The target was an acetyltransferase (GNAT) family protein from Pseudomonadaceae.

Target sequence: MPVVVELLGPNLTEQDRQDLLKIYADAPEGLLTSEQSITTLIEQASQATHLLGARFNSRLLGAAVLKPEATHWTLSHLCVRALTRRRGVGSRLLDEATRLATEAGFPLQLQGVRNELGVLALIERAQKA

Starting minibinder sequence: MIIIIFTTKKYIYLLFIDKDKDGREYLESLFIAKRDKNGYELLKNYAEEILKKYDVDEIKYIN

Folding the sequences together gives this model.
């Protein structure tokens, strides 16, 4: 069963909402500091169809916000479940965001990745794209 | 600031690495474009603007 990356929303199921809350509660950095901030991010991004989700066996294991901007697309709030920080889930999210932006004719910008995610690990994963 | 540049079959990656107050490295930004003429020009123009704005300590190339 492969990991599938997809744009989520605007009509999130309750299971997806709960999975997203768990994903962002696992954030190793202070990306989001409260359940209210996480809920706001999820609702706003899903309503705009800017929320990417990585799904495995019907459950979301990772997510990111992909926002089209004037000169580039921005990928932010990339987070994966701590239990599944195997190589691949974060890379699959980055791969799909890259494909979507470049097929639209824009470079992709990724911002704000803290050192705990391993800069070299991101480079290694990006090398498979 | 450190700049890391690498390519894959499809894409060019430009990584900008800085340090926080505690000296920990973090990815300030990452730009990715297609590995073609248009993508090269987009990233070249961006890199030129960054080099004007920041003190770059090192440039690393990863194959």
């Amino acid at each position: 069963m492969p990991v599938v990356v997809e744009l989520l929303g605007p009509n999130l199921t309750e299971q997806d909402r709960q999975d997203l809350l768990k994903i962002y509660a696992d954030a190793p950095e202070g990306l989001l500091t409260s359940e209210q901030s996480i809920t706001t991010l999820i609702e706003q991004a899903s309503q705009a169809t800017h929320l990417l989700g990585a799904r495995f066996n019907s459950r979301l294991l990772g997510a990111a916000v992909l926002k089209p901007e004037a000169t580039h697309w921005t990928l932010s709030h990339l987070c994966v479940r701590a239990l599944t920080r195997r190589r691949g889930v974060g890379s699959r999210l980055l791969d799909e965001a890259t494909r979507l932006a470049t097929e639209a004719g824009f470079p992709l910008q990724l911002q704000g990745v803290r050192n705990e995610l391993g800069v070299l690990a991101l480079i290694e994963r990006a090398q498979k794209a | 600031m450190i700049i890391i540049i690498f390519t894959t079959k499809k894409y060019i990656y430009l990584l900008f690495i800085d340090k926080d107050k505690d000296g920990r490295e973090y990815l300030e930004s990452l730009f990715i474009a297609k590995r073609d003429k248009n993508g090269y020009e987009l990233l070249k123009n961006y890199a030129e603007e960054i080099l004007k704005k920041y003190d770059v300590d090192e440039i690393k190339y990863i194959n």

The structures and binding outcomes here are all predictions, with no experimental measurements behind them.

Trial 1 made I17F and Y26F in the binder's second and third strands, and the modelled complex seemed about as tightly bound. F17 packed against target I123, where isoleucine had made no lasting contact, but F26 gave up the tyrosine's packing on target R114. The binder also shifted, bringing its F6 against target R125. Gains and losses may have cancelled, and the starting design remained the current lead.

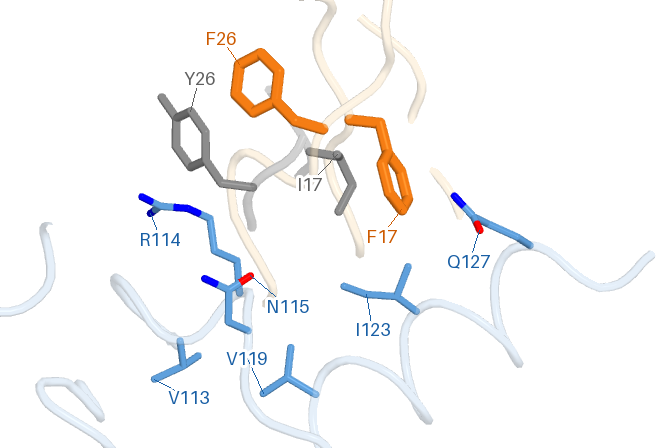
I17F and Y26F near target R114 and I123, with old side chains in gray, new ones in orange and target residues in blue. Only one of the repeated predictions is pictured each time, with dashes for its possible hydrogen bonds; the text follows the consensus of the predictions, so the two can differ.

With Y26F and E28L, both in the third strand, the binder in trial 2 was predicted to grip the target about the same. Position 26 again lost target R114, and L28, like the glutamate before it, only grazed target Q111. Binder Y46 gained a hydrogen bond to target H72. Neither mutation was kept.

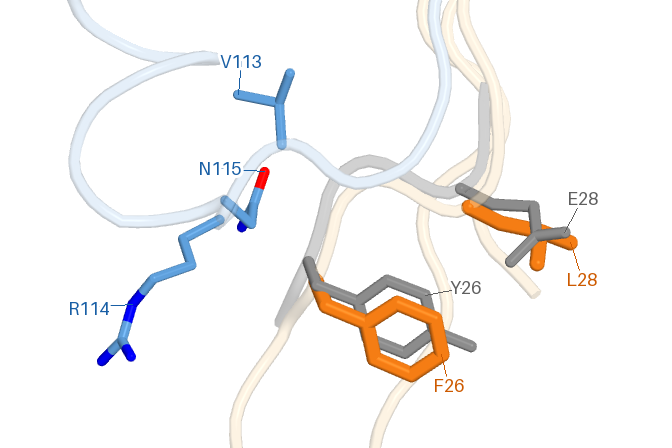
Y26F and E28L with target V113, R114 and N115.

What L30M and A33G did in trial 3 was sharply reduce predicted binding. Binder L30 had packed on target L110 and hydrogen-bonded to it backbone to backbone, while A33, further along the third strand, had brushed target T102 and P107. The variant could not be placed reliably, so its contacts were unknown. Flexible methionine and glycine may have loosened the strand that paired with the target. Both were discarded.

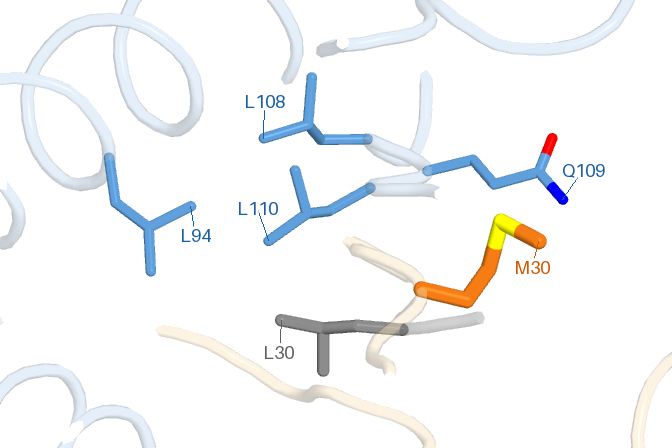
L30M laid onto the earlier design's pose, near target L94 and L110.

In trial 4, L15D and L27F greatly reduced predicted binding and were dropped. Binder L15, in the second strand, had rested on target I123, and L27, in the third, on target V119. No trustworthy pose emerged. A charge against this hydrophobic helix surface would probably be costly, and a rigid ring might crowd it, but the effects could not be separated.

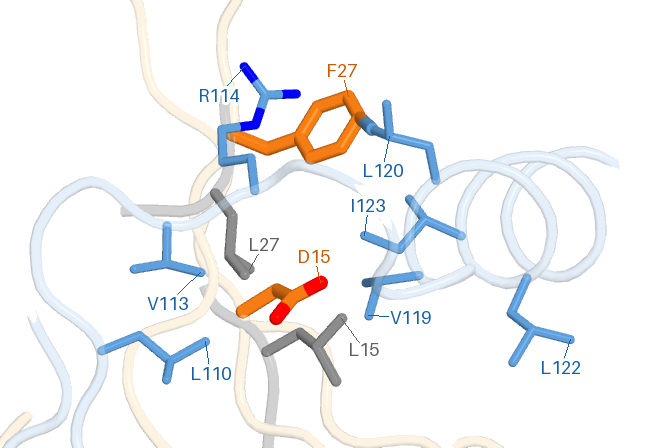
L15D and L27F with target V119, L122 and I123.

With Y11Q and Y26W in trial 5, the modelled complex seemed more loosely bound. Binder Y11, in the second strand, had lain across target T98 and T102; glutamine instead hydrogen-bonded to target D95. W26 did not hold target R114, and as the binder moved, its I32 came off target L108. New hydrogen bonds to target T102 apparently did not repay the lost packing, so the current lead stood.

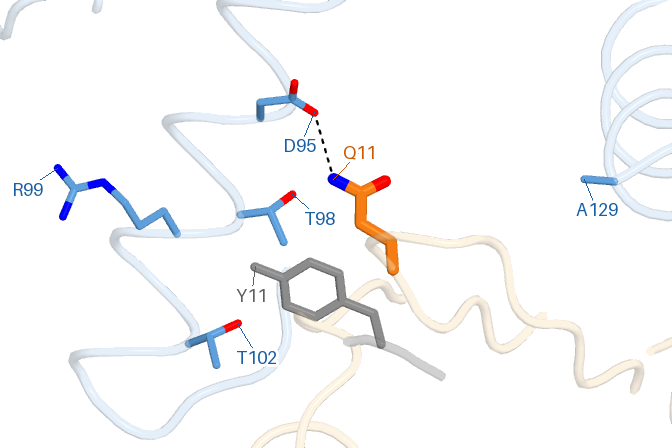
Y11Q with target D95, T98 and T102.

Trial 6 introduced I17L and F31L, and the binder was expected to grip the target about as well as before. L17 only skimmed target I123 and Q127. In the third strand, L31 packed on target Q109 as phenylalanine had, suggesting that this contact did not require a ring. Neither mutation was carried forward.

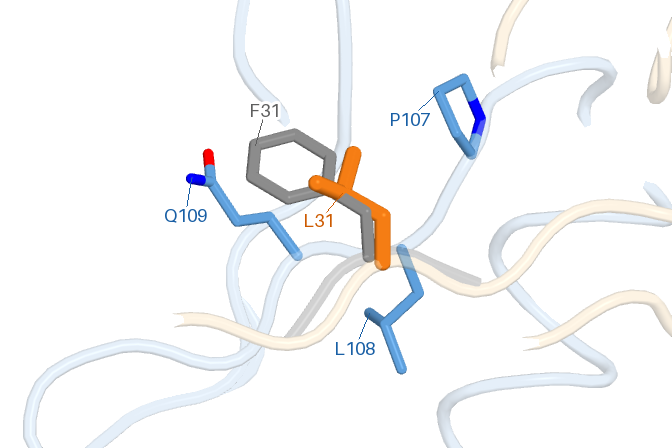
F31L with target P107, L108 and Q109.

What F16L and A33V did in trial 7 was boost predicted binding. Position 16, in the second strand, had no persistent contact with either side chain. V33 packed on target P107, which alanine had scarcely reached. Valine offers more nonpolar surface and suits a strand, making it a plausible contributor, although L16 could have acted through the binder's fold. This variant became the current lead.

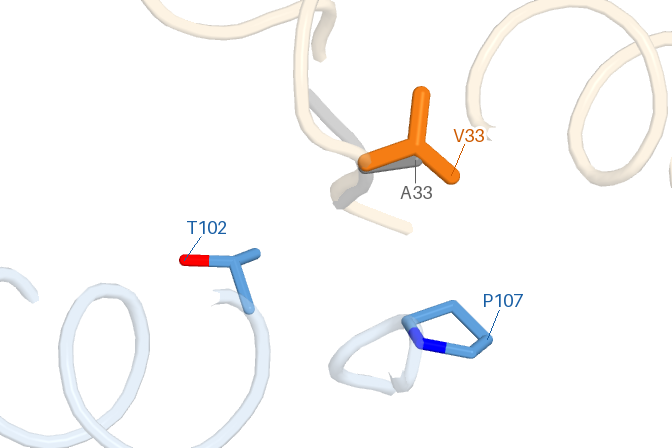
A33V with target T102 and P107.

In trial 8, Y11Q and E25L reduced predicted binding by a large margin and were rejected. Q11 only brushed target T98 and T102, where tyrosine had packed. In the third strand, L25 lost the glutamate's hydrogen bond to target Q127 and made just a glancing contact with target V119. The pose shifted, taking binder L30 off target L122 and binder K34 off target T102. Both variants carrying Q11 had fared worse, which hinted that the ring mattered, though neither tested it alone.

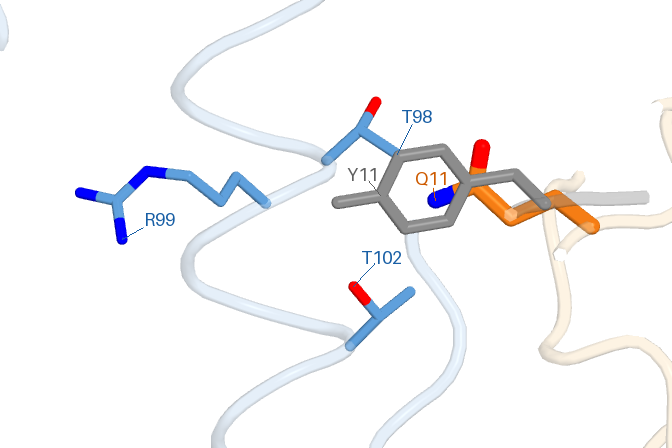
Y11Q with target T98, R99 and T102.

With F31Y and I32V in trial 9, the computed complex seemed just as tightly bound. Y31 stayed on target P107 but left Q109. The smaller V32 packed on target T98 instead of L108, while keeping its backbone hydrogen bond to L108. Binder V33 lost target P107. These conservative mutations were apparently tolerated because the strands stayed paired, but the current lead was unchanged.

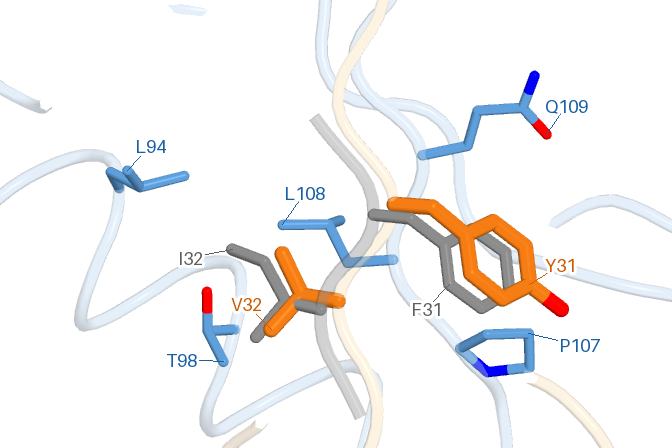
F31Y and I32V with target T98, P107, L108 and Q109.

With I4Y and I32F, the binder in trial 10 was predicted to grip the target far worse. I4, in the first strand, had made no stable contact, whereas I32 had both packed on and hydrogen-bonded to target L108. The variant had no dependable pose. Phenylalanine may have been too bulky for a site that accepted isoleucine and valine, or Y4 may have disturbed the fold. Neither was retained.

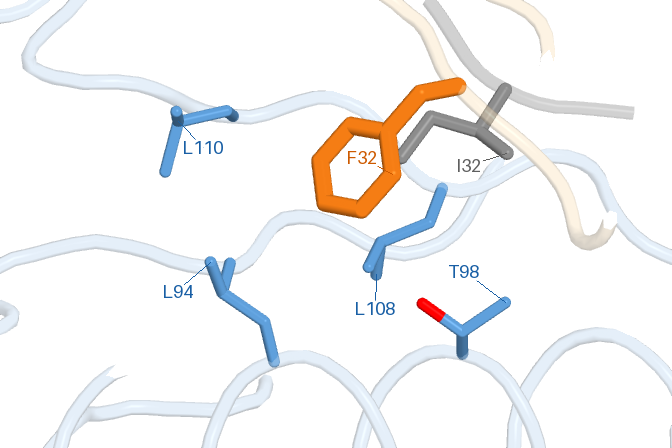
I32F with target L94, T98, L108 and L110.

What L30M and F31L did in trial 11 was reduce predicted binding, so both were set aside. M30 preserved the leucine's backbone hydrogen bond to target L110 and its packing on target L110 and L122, and also reached target L94. L31 kept target P107 but lost Q109. These contacts did not clearly explain the decline. Since F31L had been tolerated in trial 6 and both M30 variants had suffered, methionine was the likelier cause.

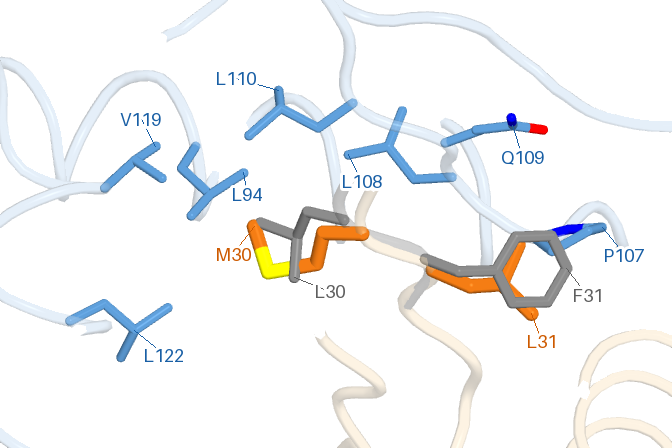
L30M and F31L with target L94, P107, Q109, L110 and L122.

In trial 12, Y13K and E28V did not appreciably alter predicted binding. Position 13, in the second strand, had no sustained contact before or after, and V28 merely grazed target Q111 and G112. Binder L30 lost target L122 at no evident cost. Both mutated side chains seemed peripheral in this design, and the current lead stayed.

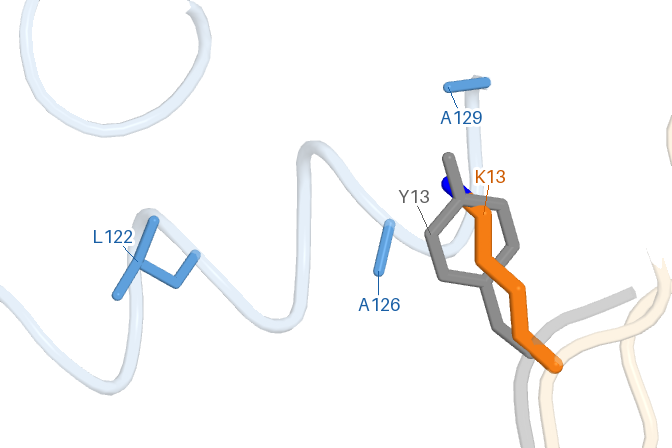
Y13K with target L122, A126 and A129.

With F6E and L15Y in trial 13, the modelled complex seemed more tightly bound. In the first strand, F6 had only brushed target L122, whereas E6 formed a salt bridge with target R125. Y15 packed on target L122 in place of the leucine's contact with target I123. Pairing a charge while keeping the helix's hydrophobic surface covered probably helped, though the credit could not be divided. Binder V33 lost target P107, so that contact seemed dispensable. This variant became the current lead.

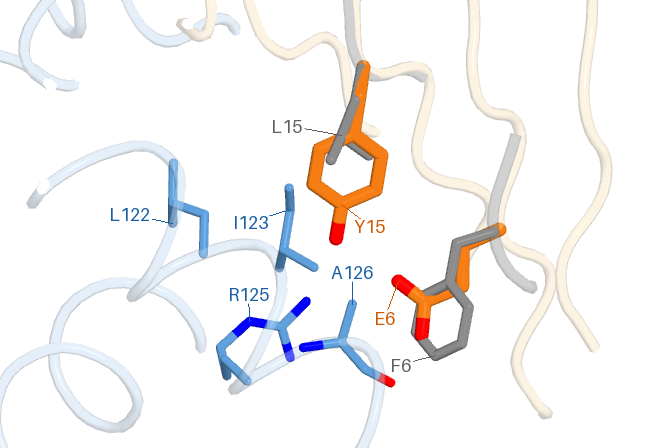
F6E and L15Y with target L122, I123, R125 and A126.

Trial 14 made N38R and Y46H in the binder's first helix, and the binder was predicted to grip the target better. N38 had hardly reached target G105, but the longer arginine hydrogen-bonded to its backbone, a natural partner for a side chain rich in donors. H46, like tyrosine, only skimmed target Q109. Binder S29, L30 and I62 also gained packing on target Q111, L94 and A129, respectively, so the benefit may have been spread across the interface. Both mutations joined the current lead.

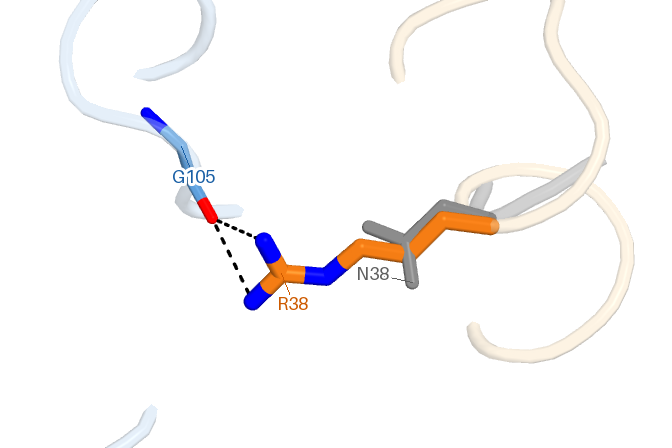
N38R with target G105.

What Y13K and E25P did in trial 15 was leave predicted binding much as it was. Binder Y13 had by now come to lie on target R125, a contact lysine did not keep. P25 exchanged the hydrogen bond to target Q127 for packing on target V119, L120 and I123. Binder I4 gained packing on the same helix, while binder E28 lost its backbone hydrogen bond to target G112. The trades appeared to balance, and neither mutation was adopted.

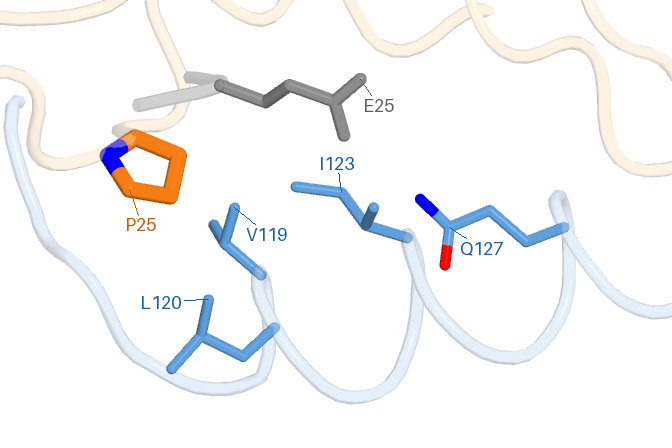
E25P with target V119, L120, I123 and Q127.

In trial 16, L27P and I62M severely reduced predicted binding and were not kept. Binder L27 had nestled among target V113, L122 and I123; proline packed only on target V119. In the fourth strand, M62 lay on target L122, R125 and A126 instead of A129. The pose shifted, separating binder Y11 from target T102 and breaking binder E28's backbone bond to target G112. Proline is short and lacks a backbone NH, so it may have spoiled both packing and strand geometry, though M62 could have contributed.

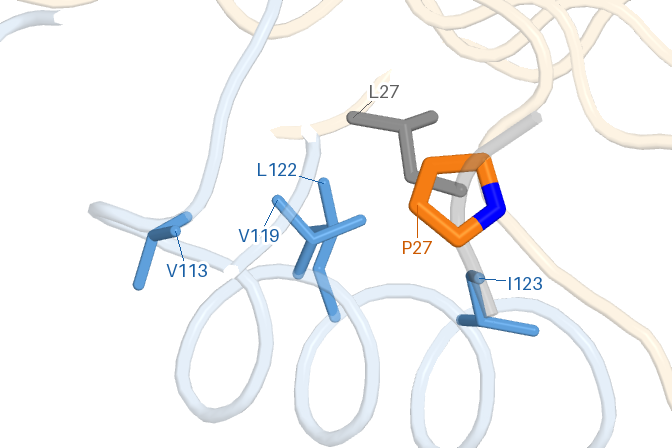
L27P with target V113, V119, L122 and I123.

The best design overall came from trial 14. It carried F6E, L15Y, F16L, A33V, N38R and Y46H, had a confidently modelled interface, and was predicted to bind far better than the starting design.

Final sequence: MIIIIETTKKYIYLYLIDKDKDGREYLESLFIVKRDKRGYELLKNHAEEILKKYDVDEIKYIN

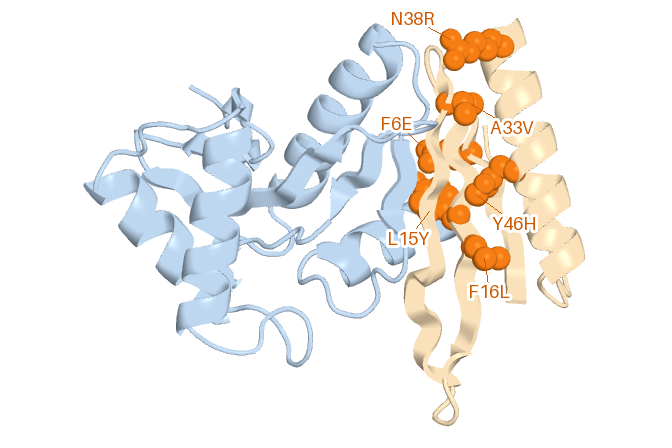
The whole final complex, with the target in pale blue, the binder in pale orange and side chains that differ from the start as orange spheres.

For this target, the predictions favored a binder strand paired along the target's edge, with binder positions 28, 30 and 32 hydrogen-bonding to the backbone of target G112, L110 and L108. They favored branched aliphatic side chains on that strand: leucine at 27 against target V113, L122 and I123, leucine at 30 against target L94 and L110, and isoleucine or valine at 32 near target T98. Position 31, over target P107, was more forgiving.

Around this core, the favored design placed Y11 over target T98 and T102, Y15 on the target helix bearing L122 and A126, an acidic residue at 6 opposite target R125, and a long hydrogen-bond donor at 38 reaching target G105. The predictions argued against glutamine at 11, aspartate at 15, phenylalanine or proline at 27, methionine at 30, phenylalanine at 32 and glycine at 33. Every mutation was tested with a partner, so these preferences remain inferences.